# Tuning an antibody against the protease Prp

The antibody Fv studied here covers a mixed surface of ribosomal processing cysteine protease Prp: a helical face bearing both charged and hydrophobic side chains, the loop leading into it, and a neighbouring strand and turn near the N-terminus.

Target sequence: MIVVTMTQSSLTIDGHAARPAGVPAGNNIVCAAVSALTLTLIEGMRAVAGMRIDTEERDGRIRIGWMQMNEKGRALLDTWLIGIQNIRDSYGEITIL

Starting antibody: VH: EVQLVESGAEVKKPGSSVKVSCKASGDTLSSSAISWVRQAPGQGLEWMGGIIPSSGYANYAQKFQGRVTITADESTSTAYMELSSLRSEDTAVYYCARQQPMESPSGNYNYAMDVWGQGTTVTVSS VL: QSALTQPASVSGSLGQSVTISCTGSSSDVGGNDIVSWYQQHPGKAPNLMIYDTDRISGVSNRFSGSKSGNTASLTISGLQAEDEADYYCSSSLVLTGTVFGGGTKLTVL

Predicted structure:
């Protein structure tokens, strides 16, 4: 179960989707999809939006924090959340708070 | 000038459903969301849920999860809120409001409800 | 779910000033968190007055917004009879929802 927690200044993605028996680590489609979207968001916030963000990346948890959300960053975050909702609607392994 | 015009007042029996429309004029809603807010007589404002019309994605307050469905038709610039299994405590004025991205003095971007519909009175009586 | 706390009522005399508070938990109304203020006259839809600390275009400069710690404040100076209304604070994220305070009834004496 992946849990997404969002505030006006932070985003936390915590946990891993359950791994089916016999599937190697890193082959979980939900975990891979969420990770790809989230790493793209981080790079987009920095490189495209020019935001100053803090990140903490540990096995099973990603935290992104910012002091100032600009217009491009807002659009990137909203797009990211649409992608997360699409994954949730397809697989049901994500809770958004 | 942007306006939101809601459908007319409704009188409903317990156990039925109501569907309220919210038509935007003067704006395409391409970068905004539509929220639904209700107000029971003598009570405060209560957010029910909202939708991003360009994507069709909706989110709902936990209290209404399972009873409310919010949809949009981007071609007509119209959002809809349907509330099912009506009870007497659902008697309220139902507002739609445009959630517009806005910049704060510190340069932060977030949302506020800058345009409101006139409200739709829904009365649920046996 | 986060809650925003407002006093149920405040009152002031014509020409005086009043302040309406809006207090959240430490994670809801922080230094950079945005709180909006709405005015609602009886029988009418709410109207956005203040976004964060900025007045919306057309709003009298008698209205001002401020914030400190976990509390946002709406101050109305030079009270007039037309200021008698209900006032709501709000905190919003479009995809995770909106929270309203319980509302404050302002009576002008």
């Amino acid at each position: 179960m992946i849990v997404v927690t969002m505030t006006q200044s932070s985003l936390t993605i915590d946990g891993h989707a359950a791994r089916p028996a016999g599937v190697p680590a890193g082959n979980n489609i939900v975990c891979a999809a969420v990770s790809a979207l989230t790493l793209t968001l981080i790079e987009g916030m920095r490189a495209v939006a020019g935001m100053r963000i803090d990140t903490e990346e540990r096995d099973g948890r990603i935290r992104i924090g910012w002091m100032q959300m600009n217009e491009k960053g807002r659009a990137l975050l909203d797009t990211w959340l649409i992608g997360i909702q699409n994954i949730r609607d397809s697989y049901g392994e994500i809770t958004i708070l | 000038e942007v306006q939101l015009v809601e459908s007319g007042a409704e009188v409903k029996k317990p156990g039925s459903s109501v569907k309220v429309s919210c038509k935007a004029s003067g704006d395409t809603l391409s970068s905004s969301a539509i929220s639904w807010v209700r107000q029971a007589p003598g009570q405060g404002l209560e957010w029910m849920g909202g939708i991003i019309p360009s994507s069709g994605y909706a989110n709902y307050a936990q209290k209404f999860q399972g009873r409310v469905t919010i949809t949009a038709d981007e071609s007509t610039s119209t959002a809809y809120m349907e509330l099912s299994s009506l009870r007497s405590e659902d008697t309220a004025v139902y507002y739609c409001a445009r959630q517009q991205p806005m910049e704060s003095p510190s340069g932060n971007y977030n949302y506020a409800m800058d345009v409101w519909g006139q409200g739709t009175t829904v009365t649920v009586s046996s | 779910q986060s809650a925003l706390t407002q006093p149920a009522s405040v009152s002031g005399s014509l020409g005086q000033s009043v302040t309406i508070s809006c207090t959240g938990s430490s994670s809801d109304v922080g230094g950079n968190d945005i709180v909006s203020w709405y005015q609602q006259h009886p029988g009418k839809a709410p109207n956005l007055m203040i976004y964060d600390t900025d007045r919306i275009s057309g709003v009298s400069n008698r209205f001002s917004g401020s914030k400190s710690g976990n509390t946002a404040s709406l101050t109305i100076s030079g009270l007039q009879a037309e200021d008698e209304a209900d006032y709501y604070c709000s905190s919003s994220l479009v995809l995770t929802g909106t929270v309203f305070g319980g509302g404050t009834k302002l009576t002008v004496l």

Every structure and outcome described here is a computational prediction, and none comes from a laboratory measurement. Antibody residues are marked HC (heavy chain) or LC (light chain), while unmarked residues belong to Prp. Numbering is sequential along each chain. Each variant is built from, and compared with, the best design so far, called the parent sequence.

## 1. HC Ser106Gly, HC Asn110Gly, LC Val94Ser

In CDR-H3, HC Ser106 makes a backbone hydrogen bond to Gln68, and HC Asn110 bonds to Gln8. LC Val94, in CDR-L3, grazes Asp78.

With these changes, predicted binding comes out far weaker than for the parent sequence. No reliable bound arrangement emerges. Two new glycines may make CDR-H3 too flexible, and one also removes a bonding side chain.

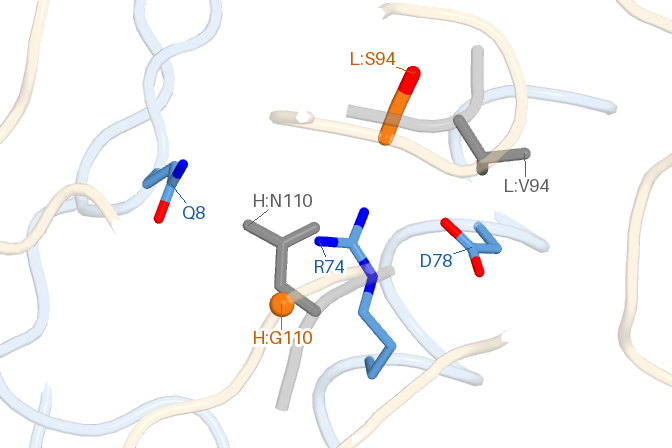
LC Val94Ser and HC Asn110Gly overlaid on the parent pose near Gln8, Arg74 and Asp78, with old side chains gray, new ones orange and target residues blue. These views use one predicted model apiece and draw its polar contacts as dashes; the discussion ignores those that don't recur across predictions.

## 2. HC Tyr57Ile, HC Asn110Asp, LC Ile34Val

HC Tyr57, in CDR-H2, rests against Ile82, Gln85 and Asn86, hydrogen bonding to the last. HC Asn110 and the backbone of LC Ile34, in CDR-L1, both bond to Gln8.

The altered antibody is expected to bind less tightly. Its placement is uncertain, so contacts cannot explain why. One possibility is that aspartate fits poorly, since it adds a charge and lacks asparagine's hydrogen bond donor.

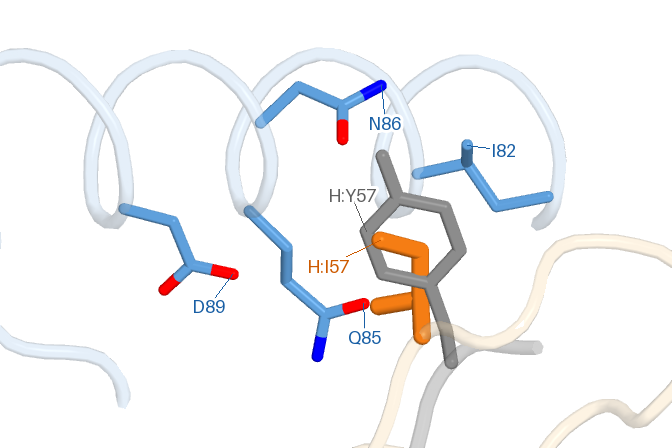
HC Tyr57Ile beside Ile82, Gln85, Asn86 and Asp89.

## 3. HC Pro101Leu, LC Ile34Val, LC Val94Ala

HC Pro101, in CDR-H3, has no consistent target contact. LC Ile34 bonds to Gln8 through its backbone, and LC Val94 just reaches Asp78.

In this variant, the modelled interaction is strengthened, and it becomes the parent sequence. HC Leu101 brushes Glu71 and Arg74, LC Val34 keeps the backbone bond, and LC Ala94 lightly meets Arg74, Asp78 and Leu81. Nearby, LC Leu93 loses its packing against Met6. The smaller alanine may let CDR-L3 settle against the helix, though no single change can be credited.

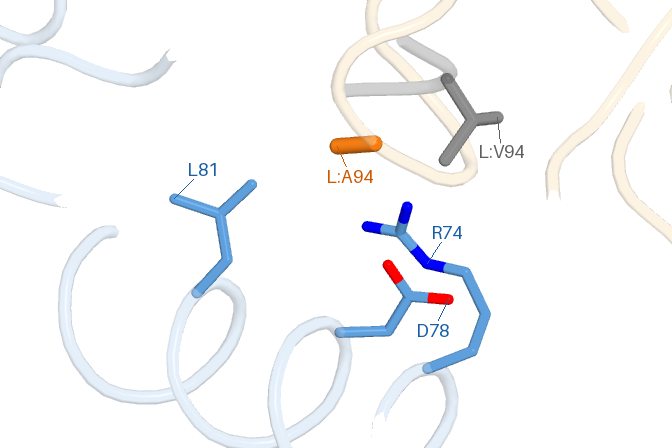
LC Val94Ala beside Arg74, Asp78 and Leu81.

## 4. HC Gly107Lys, LC Leu93Gln, LC Ala94Phe

HC Gly107 skims Gln68, Met69 and Asn70. LC Leu93 lies against Thr7 and makes a backbone bond to Arg74, while LC Ala94 lightly touches the helix.

This variant looks like a worse binder in the prediction. HC Lys107 still only skims the loop, LC Phe94 packs against Met6 and Leu81, and LC Gln93 has just faint contact with Met6, Thr7 and Gln8. Losing the leucine's contacts plausibly outweighs the added aromatic packing.

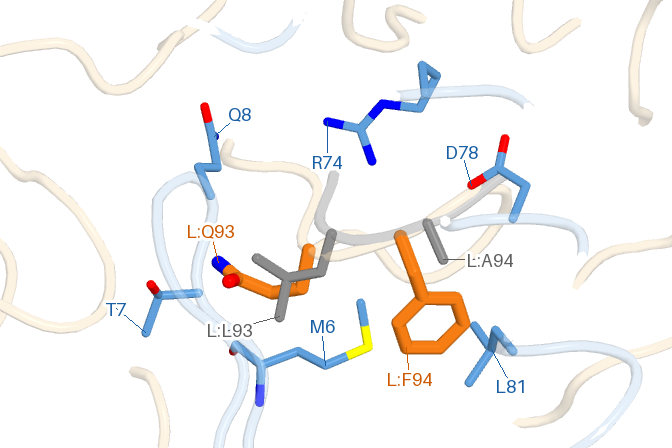
LC Leu93Gln and LC Ala94Phe among Met6, Thr7, Gln8, Arg74, Asp78 and Leu81.

## 5. HC Ser106Gly, HC Asn108Leu, LC Ser92Gly

HC Asn108 leans on Gln68 and bonds to the Met69 backbone. The backbones of HC Ser106 and LC Ser92 bond to Gln68 and Gln8, respectively.

Our model suggests that these changes greatly hinder recognition of the target. HC Leu108 still packs against Gln68, but all three hydrogen bonds disappear, while HC Asn110 gains one to Arg74. Leucine cannot replace an amide's bonding, and the glycines may loosen both CDR3 loops.

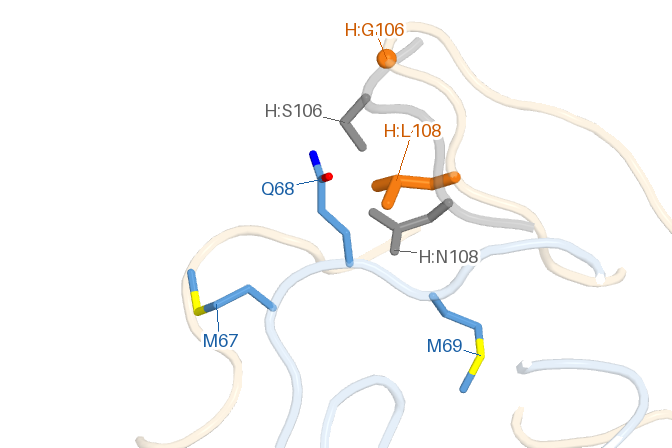
HC Asn108Leu and HC Ser106Gly beside Met67, Gln68 and Met69.

## 6. HC Asn59Gln, HC Tyr109Asn, LC Leu95His

HC Asn59, in CDR-H2, bonds to Gln85. HC Tyr109 pairs backbone to backbone with Met69 and covers Asn70 and Glu71. The LC Leu95 backbone bonds to Asp78.

Computed binding comes out far weaker than for the parent sequence, with no dependable pose. Backbone bonds need not depend on a particular side chain, but the tyrosine and leucine may supply packing that positions them.

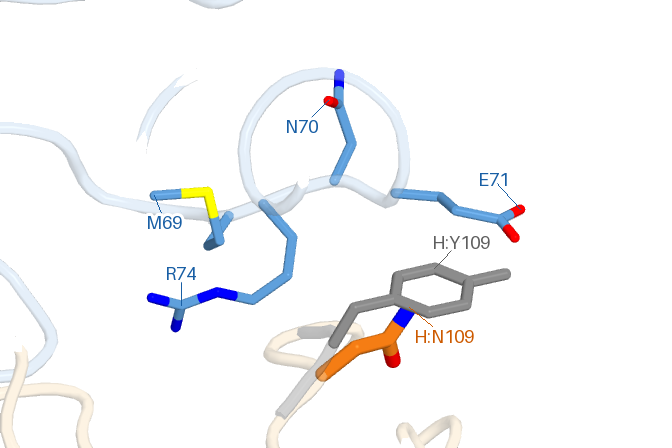
HC Tyr109Asn overlaid on the parent pose near Met69, Asn70, Glu71 and Arg74.

## 7. HC Tyr57Phe, LC Asp33Ile, LC Val34Glu

In the current parent sequence, HC Tyr57 packs against Ile82. LC Asp33 rests on Gln8, which also bonds to the LC Val34 backbone.

With these changes, the antibody is expected to bind less tightly. HC Phe57 contacts Ile82 and Gln85, LC Ile33 only grazes Gln8, and LC Glu34 retains the backbone bond. HC Asn110 switches from Gln8 to Arg74, while LC Asn32 and LC Ser92 lose their bonds to Met67 and Gln8. Replacing a compact hydrophobic residue with glutamate may disturb this region.

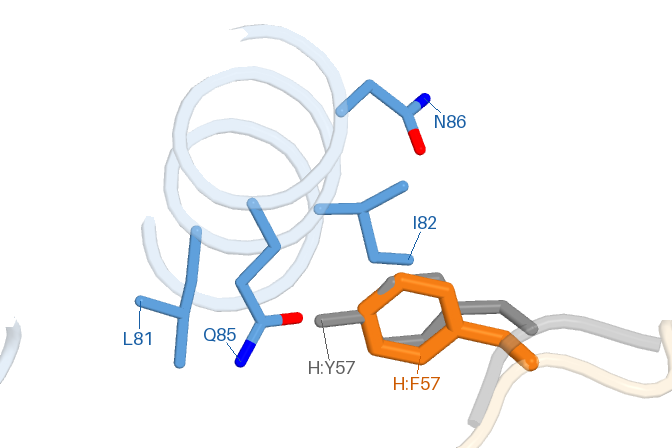
HC Tyr57Phe beside Leu81, Ile82, Gln85 and Asn86.

## 8. HC Ser106Gly, HC Asn110Gly, LC Val34Ile

HC Ser106 bonds to Gln68 through its backbone, while HC Asn110 and the LC Val34 backbone engage Gln8.

In this variant, the predicted interaction is greatly weakened. Both backbone bonds survive, but HC Gly110 makes no lasting contact and LC Ser92 loses its bond to Gln8. The same glycine pair appears in variant 1, suggesting that CDR-H3 needs the asparagine side chain, a restrained backbone, or both.

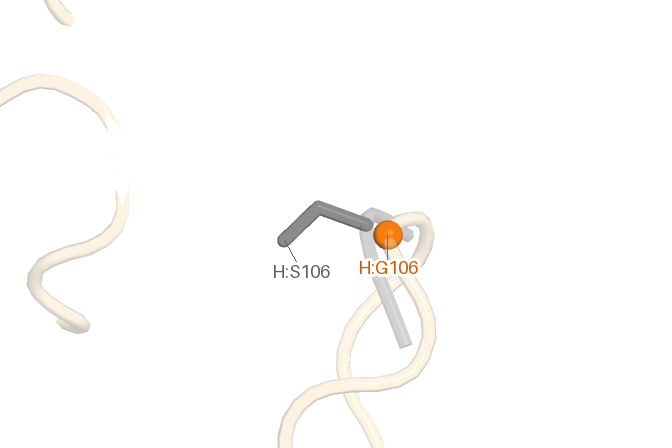
HC Ser106Gly, with no target residue near enough to be drawn.

## 9. HC Asn108Arg, HC Tyr111Phe, LC Ala94Val

HC Asn108 engages Gln68 and Met69. HC Tyr111 lies against Arg74 and hydrogen bonds to Asp78, both of which LC Ala94 lightly touches.

As modelled, this looks like a much worse binder than the parent sequence, and it cannot be placed reliably. Phenylalanine lacks the hydroxyl suited to Asp78, and arginine is probably too long to reproduce the bond to Met69.

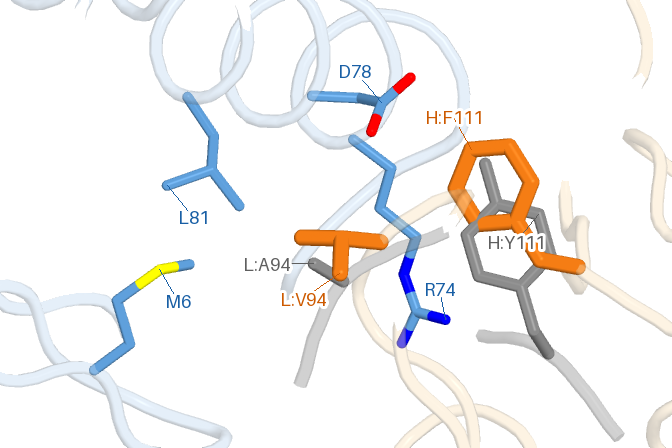
HC Tyr111Phe and LC Ala94Val near Met6, Arg74, Asp78 and Leu81.

## 10. HC Tyr57Arg, HC Leu101Glu, HC Tyr109Pro

HC Tyr57 sits on Ile82, HC Leu101 brushes Glu71 and Arg74, and HC Tyr109 pairs with the Met69 backbone.

Our model suggests that this combination severely hinders recognition, leaving the bound arrangement unresolved. Proline has no backbone amide hydrogen and may disrupt the pairing with Met69. The two new charges could add to the cost.

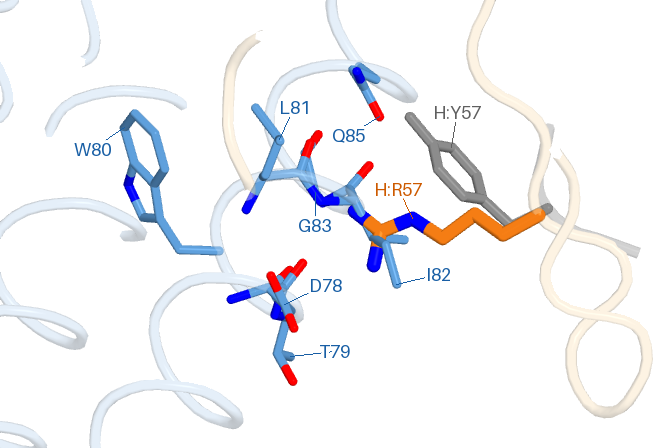
HC Tyr57Arg overlaid on the parent pose near Asp78, Leu81, Ile82 and Gln85.

## 11. HC Tyr57Trp, HC Tyr109Asn, LC Asp28Leu

HC Tyr57 contacts Ile82, and HC Tyr109 runs along Met69, Asn70 and Glu71. LC Asp28, in CDR-L1, hydrogen bonds to Ser9.

Predicted binding comes out far weaker, with no trustworthy contacts to inspect. HC Tyr109Asn recurs from variant 6, hinting that the ring matters, although the bulky tryptophan or the lost aspartate could also be responsible.

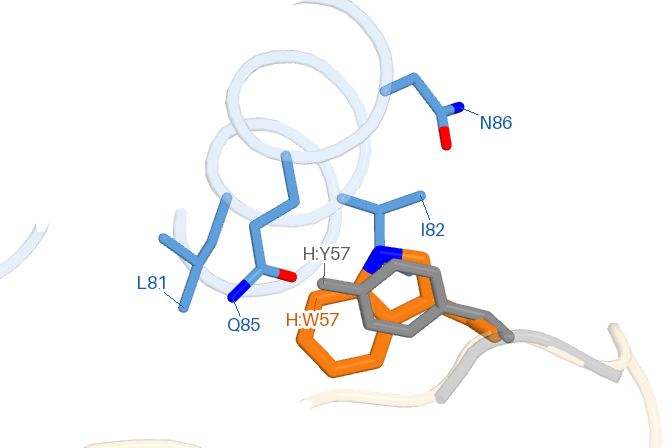
HC Tyr57Trp overlaid on the parent pose near Leu81, Ile82, Gln85 and Asn86.

## 12. HC Tyr57Phe, HC Ser106Leu, HC Gly107Pro

HC Tyr57 packs against Ile82. HC Ser106 bonds to Gln68, and HC Gly107 skims the same target loop.

This antibody is expected to bind much less tightly, and its position on Prp is unclear. Glycine allows backbone angles that proline forbids, so a distorted CDR-H3 tip is a reasonable explanation.

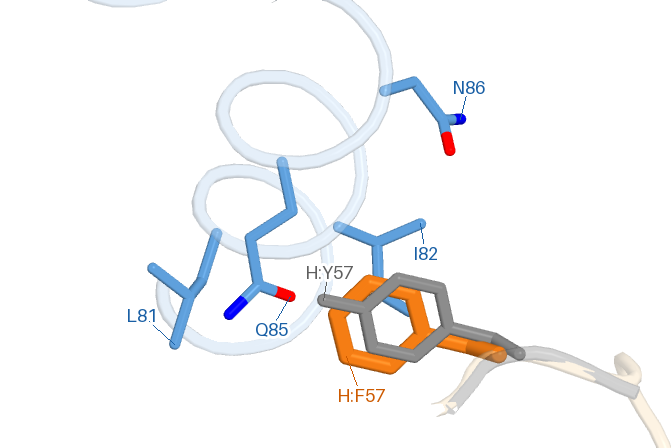
HC Tyr57Phe overlaid on the parent pose near Leu81, Ile82, Gln85 and Asn86.

## 13. HC Tyr57Phe, LC Asn32Met, LC Asp33Glu

HC Tyr57 rests on Ile82. In CDR-L1, LC Asn32 bonds to the Met67 backbone and LC Asp33 lies against Gln8.

In this variant, the computed interaction is weakened. HC Phe57 packs against Ile82 and Gln85, but LC Met32 only grazes Gln8 and Met67, LC Glu33 scarcely reaches Gln8, and HC Asn110 loses its Gln8 bond. The cost may come from giving up hydrogen bonds without forming replacements.

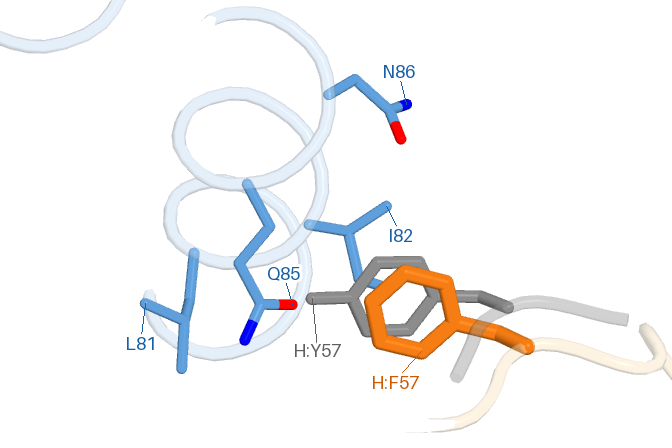
HC Tyr57Phe alongside Leu81, Ile82, Gln85 and Asn86.

## 14. HC Tyr111Phe, LC Ser92Thr, LC Leu95Phe

HC Tyr111 and the LC Leu95 backbone both bond to Asp78, while the LC Ser92 backbone bonds to Gln8.

The prediction makes this look like a much worse binder, without a convincing pose. As in variant 9, the missing tyrosine hydroxyl is a suspect. Larger side chains in CDR-L3 may also crowd the interface.

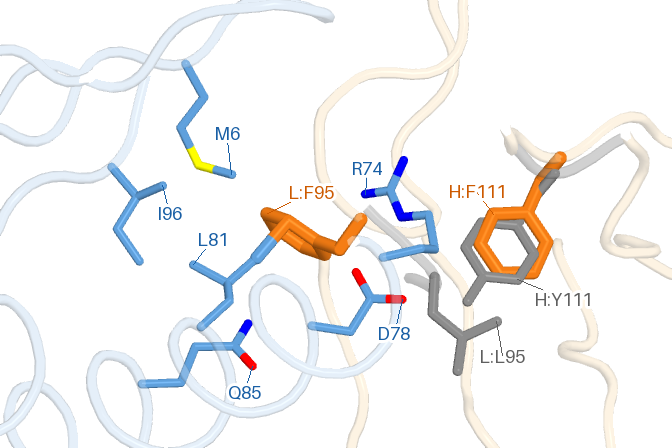
LC Leu95Phe and HC Tyr111Phe near Met6, Arg74, Asp78 and Leu81.

## 15. HC Ser106Tyr, HC Asn110His, HC Tyr111Pro

All three changes fall in CDR-H3, where the original residues hydrogen bond to Gln68, Gln8 and Asp78, respectively.

Our model suggests that they strongly hinder recognition, and it finds no reliable complex. Two new rings and a proline probably reshape the loop, besides removing the hydroxyl that reaches Asp78.

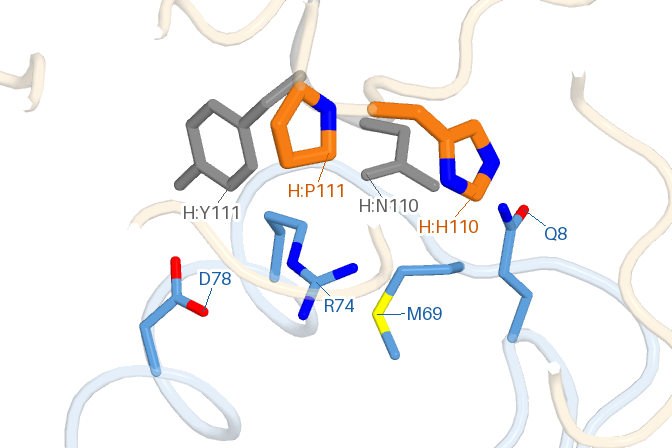
HC Tyr111Pro and HC Asn110His overlaid on the parent pose near Gln8, Met69, Arg74 and Asp78.

## 16. HC Asn110Gly, LC Val34Ile, LC Leu95Ile

HC Asn110 and the LC Val34 backbone bond to Gln8, and the LC Leu95 backbone bonds to Asp78.

Modelled binding comes out far weaker than for the parent sequence, and the new contacts are uncertain. HC Ser106 is intact this time, which adds suspicion to HC Asn110Gly. However, isoleucine branches close to the backbone and could also displace CDR-L3.

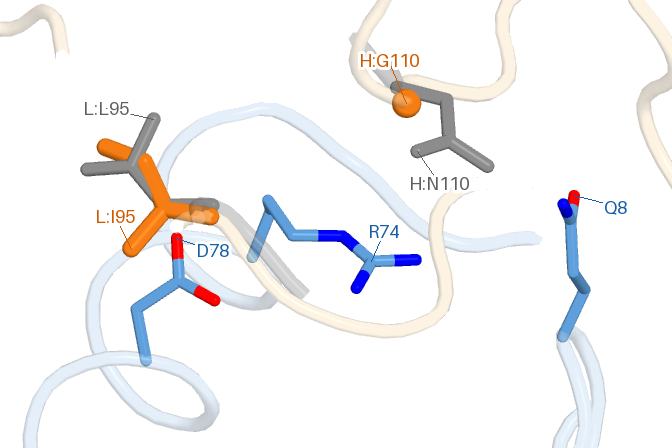
LC Leu95Ile and HC Asn110Gly near Gln8, Arg74 and Asp78.

## 17. HC Tyr57Ile, LC Asp33Ile, LC Thr96Leu

HC Tyr57 packs against Ile82 and LC Asp33 against Gln8. LC Thr96, in CDR-L3, has no consistent target contact in the parent sequence.

With these changes, the antibody is expected to bind much more tightly, and all three are kept. HC Ile57 still rests on Ile82, LC Ile33 only grazes Gln8, and LC Leu96 makes no lasting contact, so these local contacts do not explain the gain.

Elsewhere, LC Asp28 gains bonds to Thr7 and the Ser9 backbone, and HC Asn110 switches from Gln8 to Arg74. LC Asn32 and LC Ser91 lose their bonds to Met67 and Gln8. The light chain may be settling more favorably against the target's N-terminal strand. HC Tyr57Ile and LC Asp33Ile also appear in variants 2 and 7, a reminder that a poor combination does not rule out each change in it.

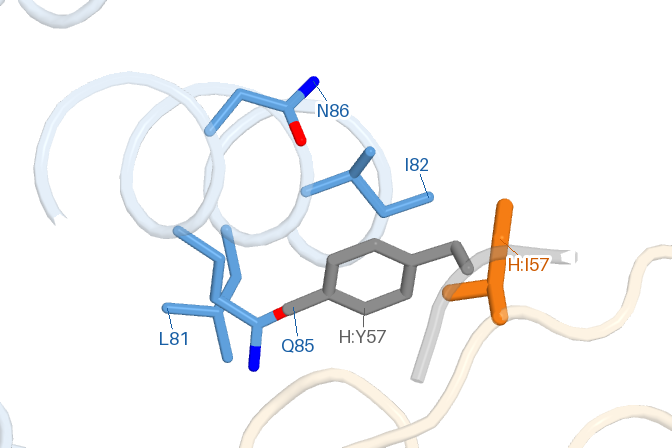
HC Tyr57Ile beside Leu81, Ile82, Gln85 and Asn86.

## The resulting antibody

Variant 17 is the best design overall, with a confidently modelled interface and predicted binding far stronger than at the start. It carries HC Pro101Leu, LC Ile34Val and LC Val94Ala from variant 3, plus HC Tyr57Ile, LC Asp33Ile and LC Thr96Leu.

Final antibody: VH: EVQLVESGAEVKKPGSSVKVSCKASGDTLSSSAISWVRQAPGQGLEWMGGIIPSSGIANYAQKFQGRVTITADESTSTAYMELSSLRSEDTAVYYCARQQLMESPSGNYNYAMDVWGQGTTVTVSS VL: QSALTQPASVSGSLGQSVTISCTGSSSDVGGNIVVSWYQQHPGKAPNLMIYDTDRISGVSNRFSGSKSGNTASLTISGLQAEDEADYYCSSSLALLGTVFGGGTKLTVL

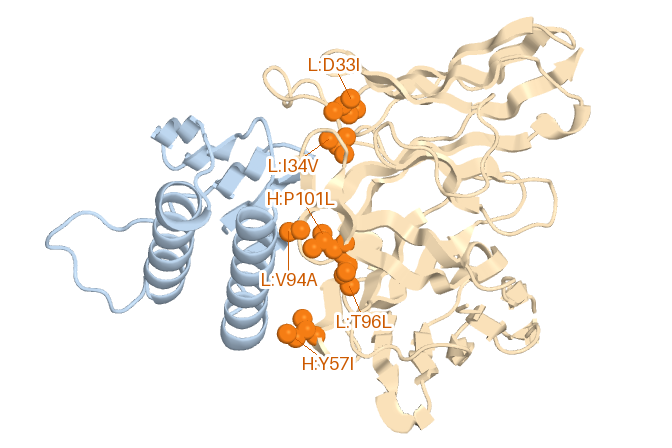
The whole final complex, with Prp pale blue, the antibody pale orange and side chains that differ from the start as orange spheres.

## What Prp wants from a binder

Because the changes come in groups, preferences at single positions are inferences. Along the target's loop and the start of its helix, the predictions favor a CDR-H3 rich in hydrogen bonds. Short amides at HC Asn108 and HC Asn110 reach Met69 and Arg74, and the HC Tyr111 hydroxyl meets Asp78. HC Tyr109 supplies aromatic packing and, like HC Ser106, backbone bonding.

Farther along the helix, they favor aliphatic side chains: small LC Ala94 against Leu77 and Leu81, LC Leu95 against Leu81 and Ile82, and HC Ile57 against Ile82. HC Leu101 covers Arg74, and LC Leu93 covers Met6 and Thr7 on the strand. Polar partners complete the interface, with LC Asp28 bonding to Thr7 and Ser9, and HC Asn59 to Gln85. Several bonds to Gln8 appear dispensable, though the one from the LC Val34 backbone persists.

The predictions disfavor new glycines or prolines from HC Ser106 through HC Tyr111, replacing that stretch's asparagines or tyrosines, and putting polar or aromatic residues in place of LC Leu93, LC Ala94 or LC Leu95.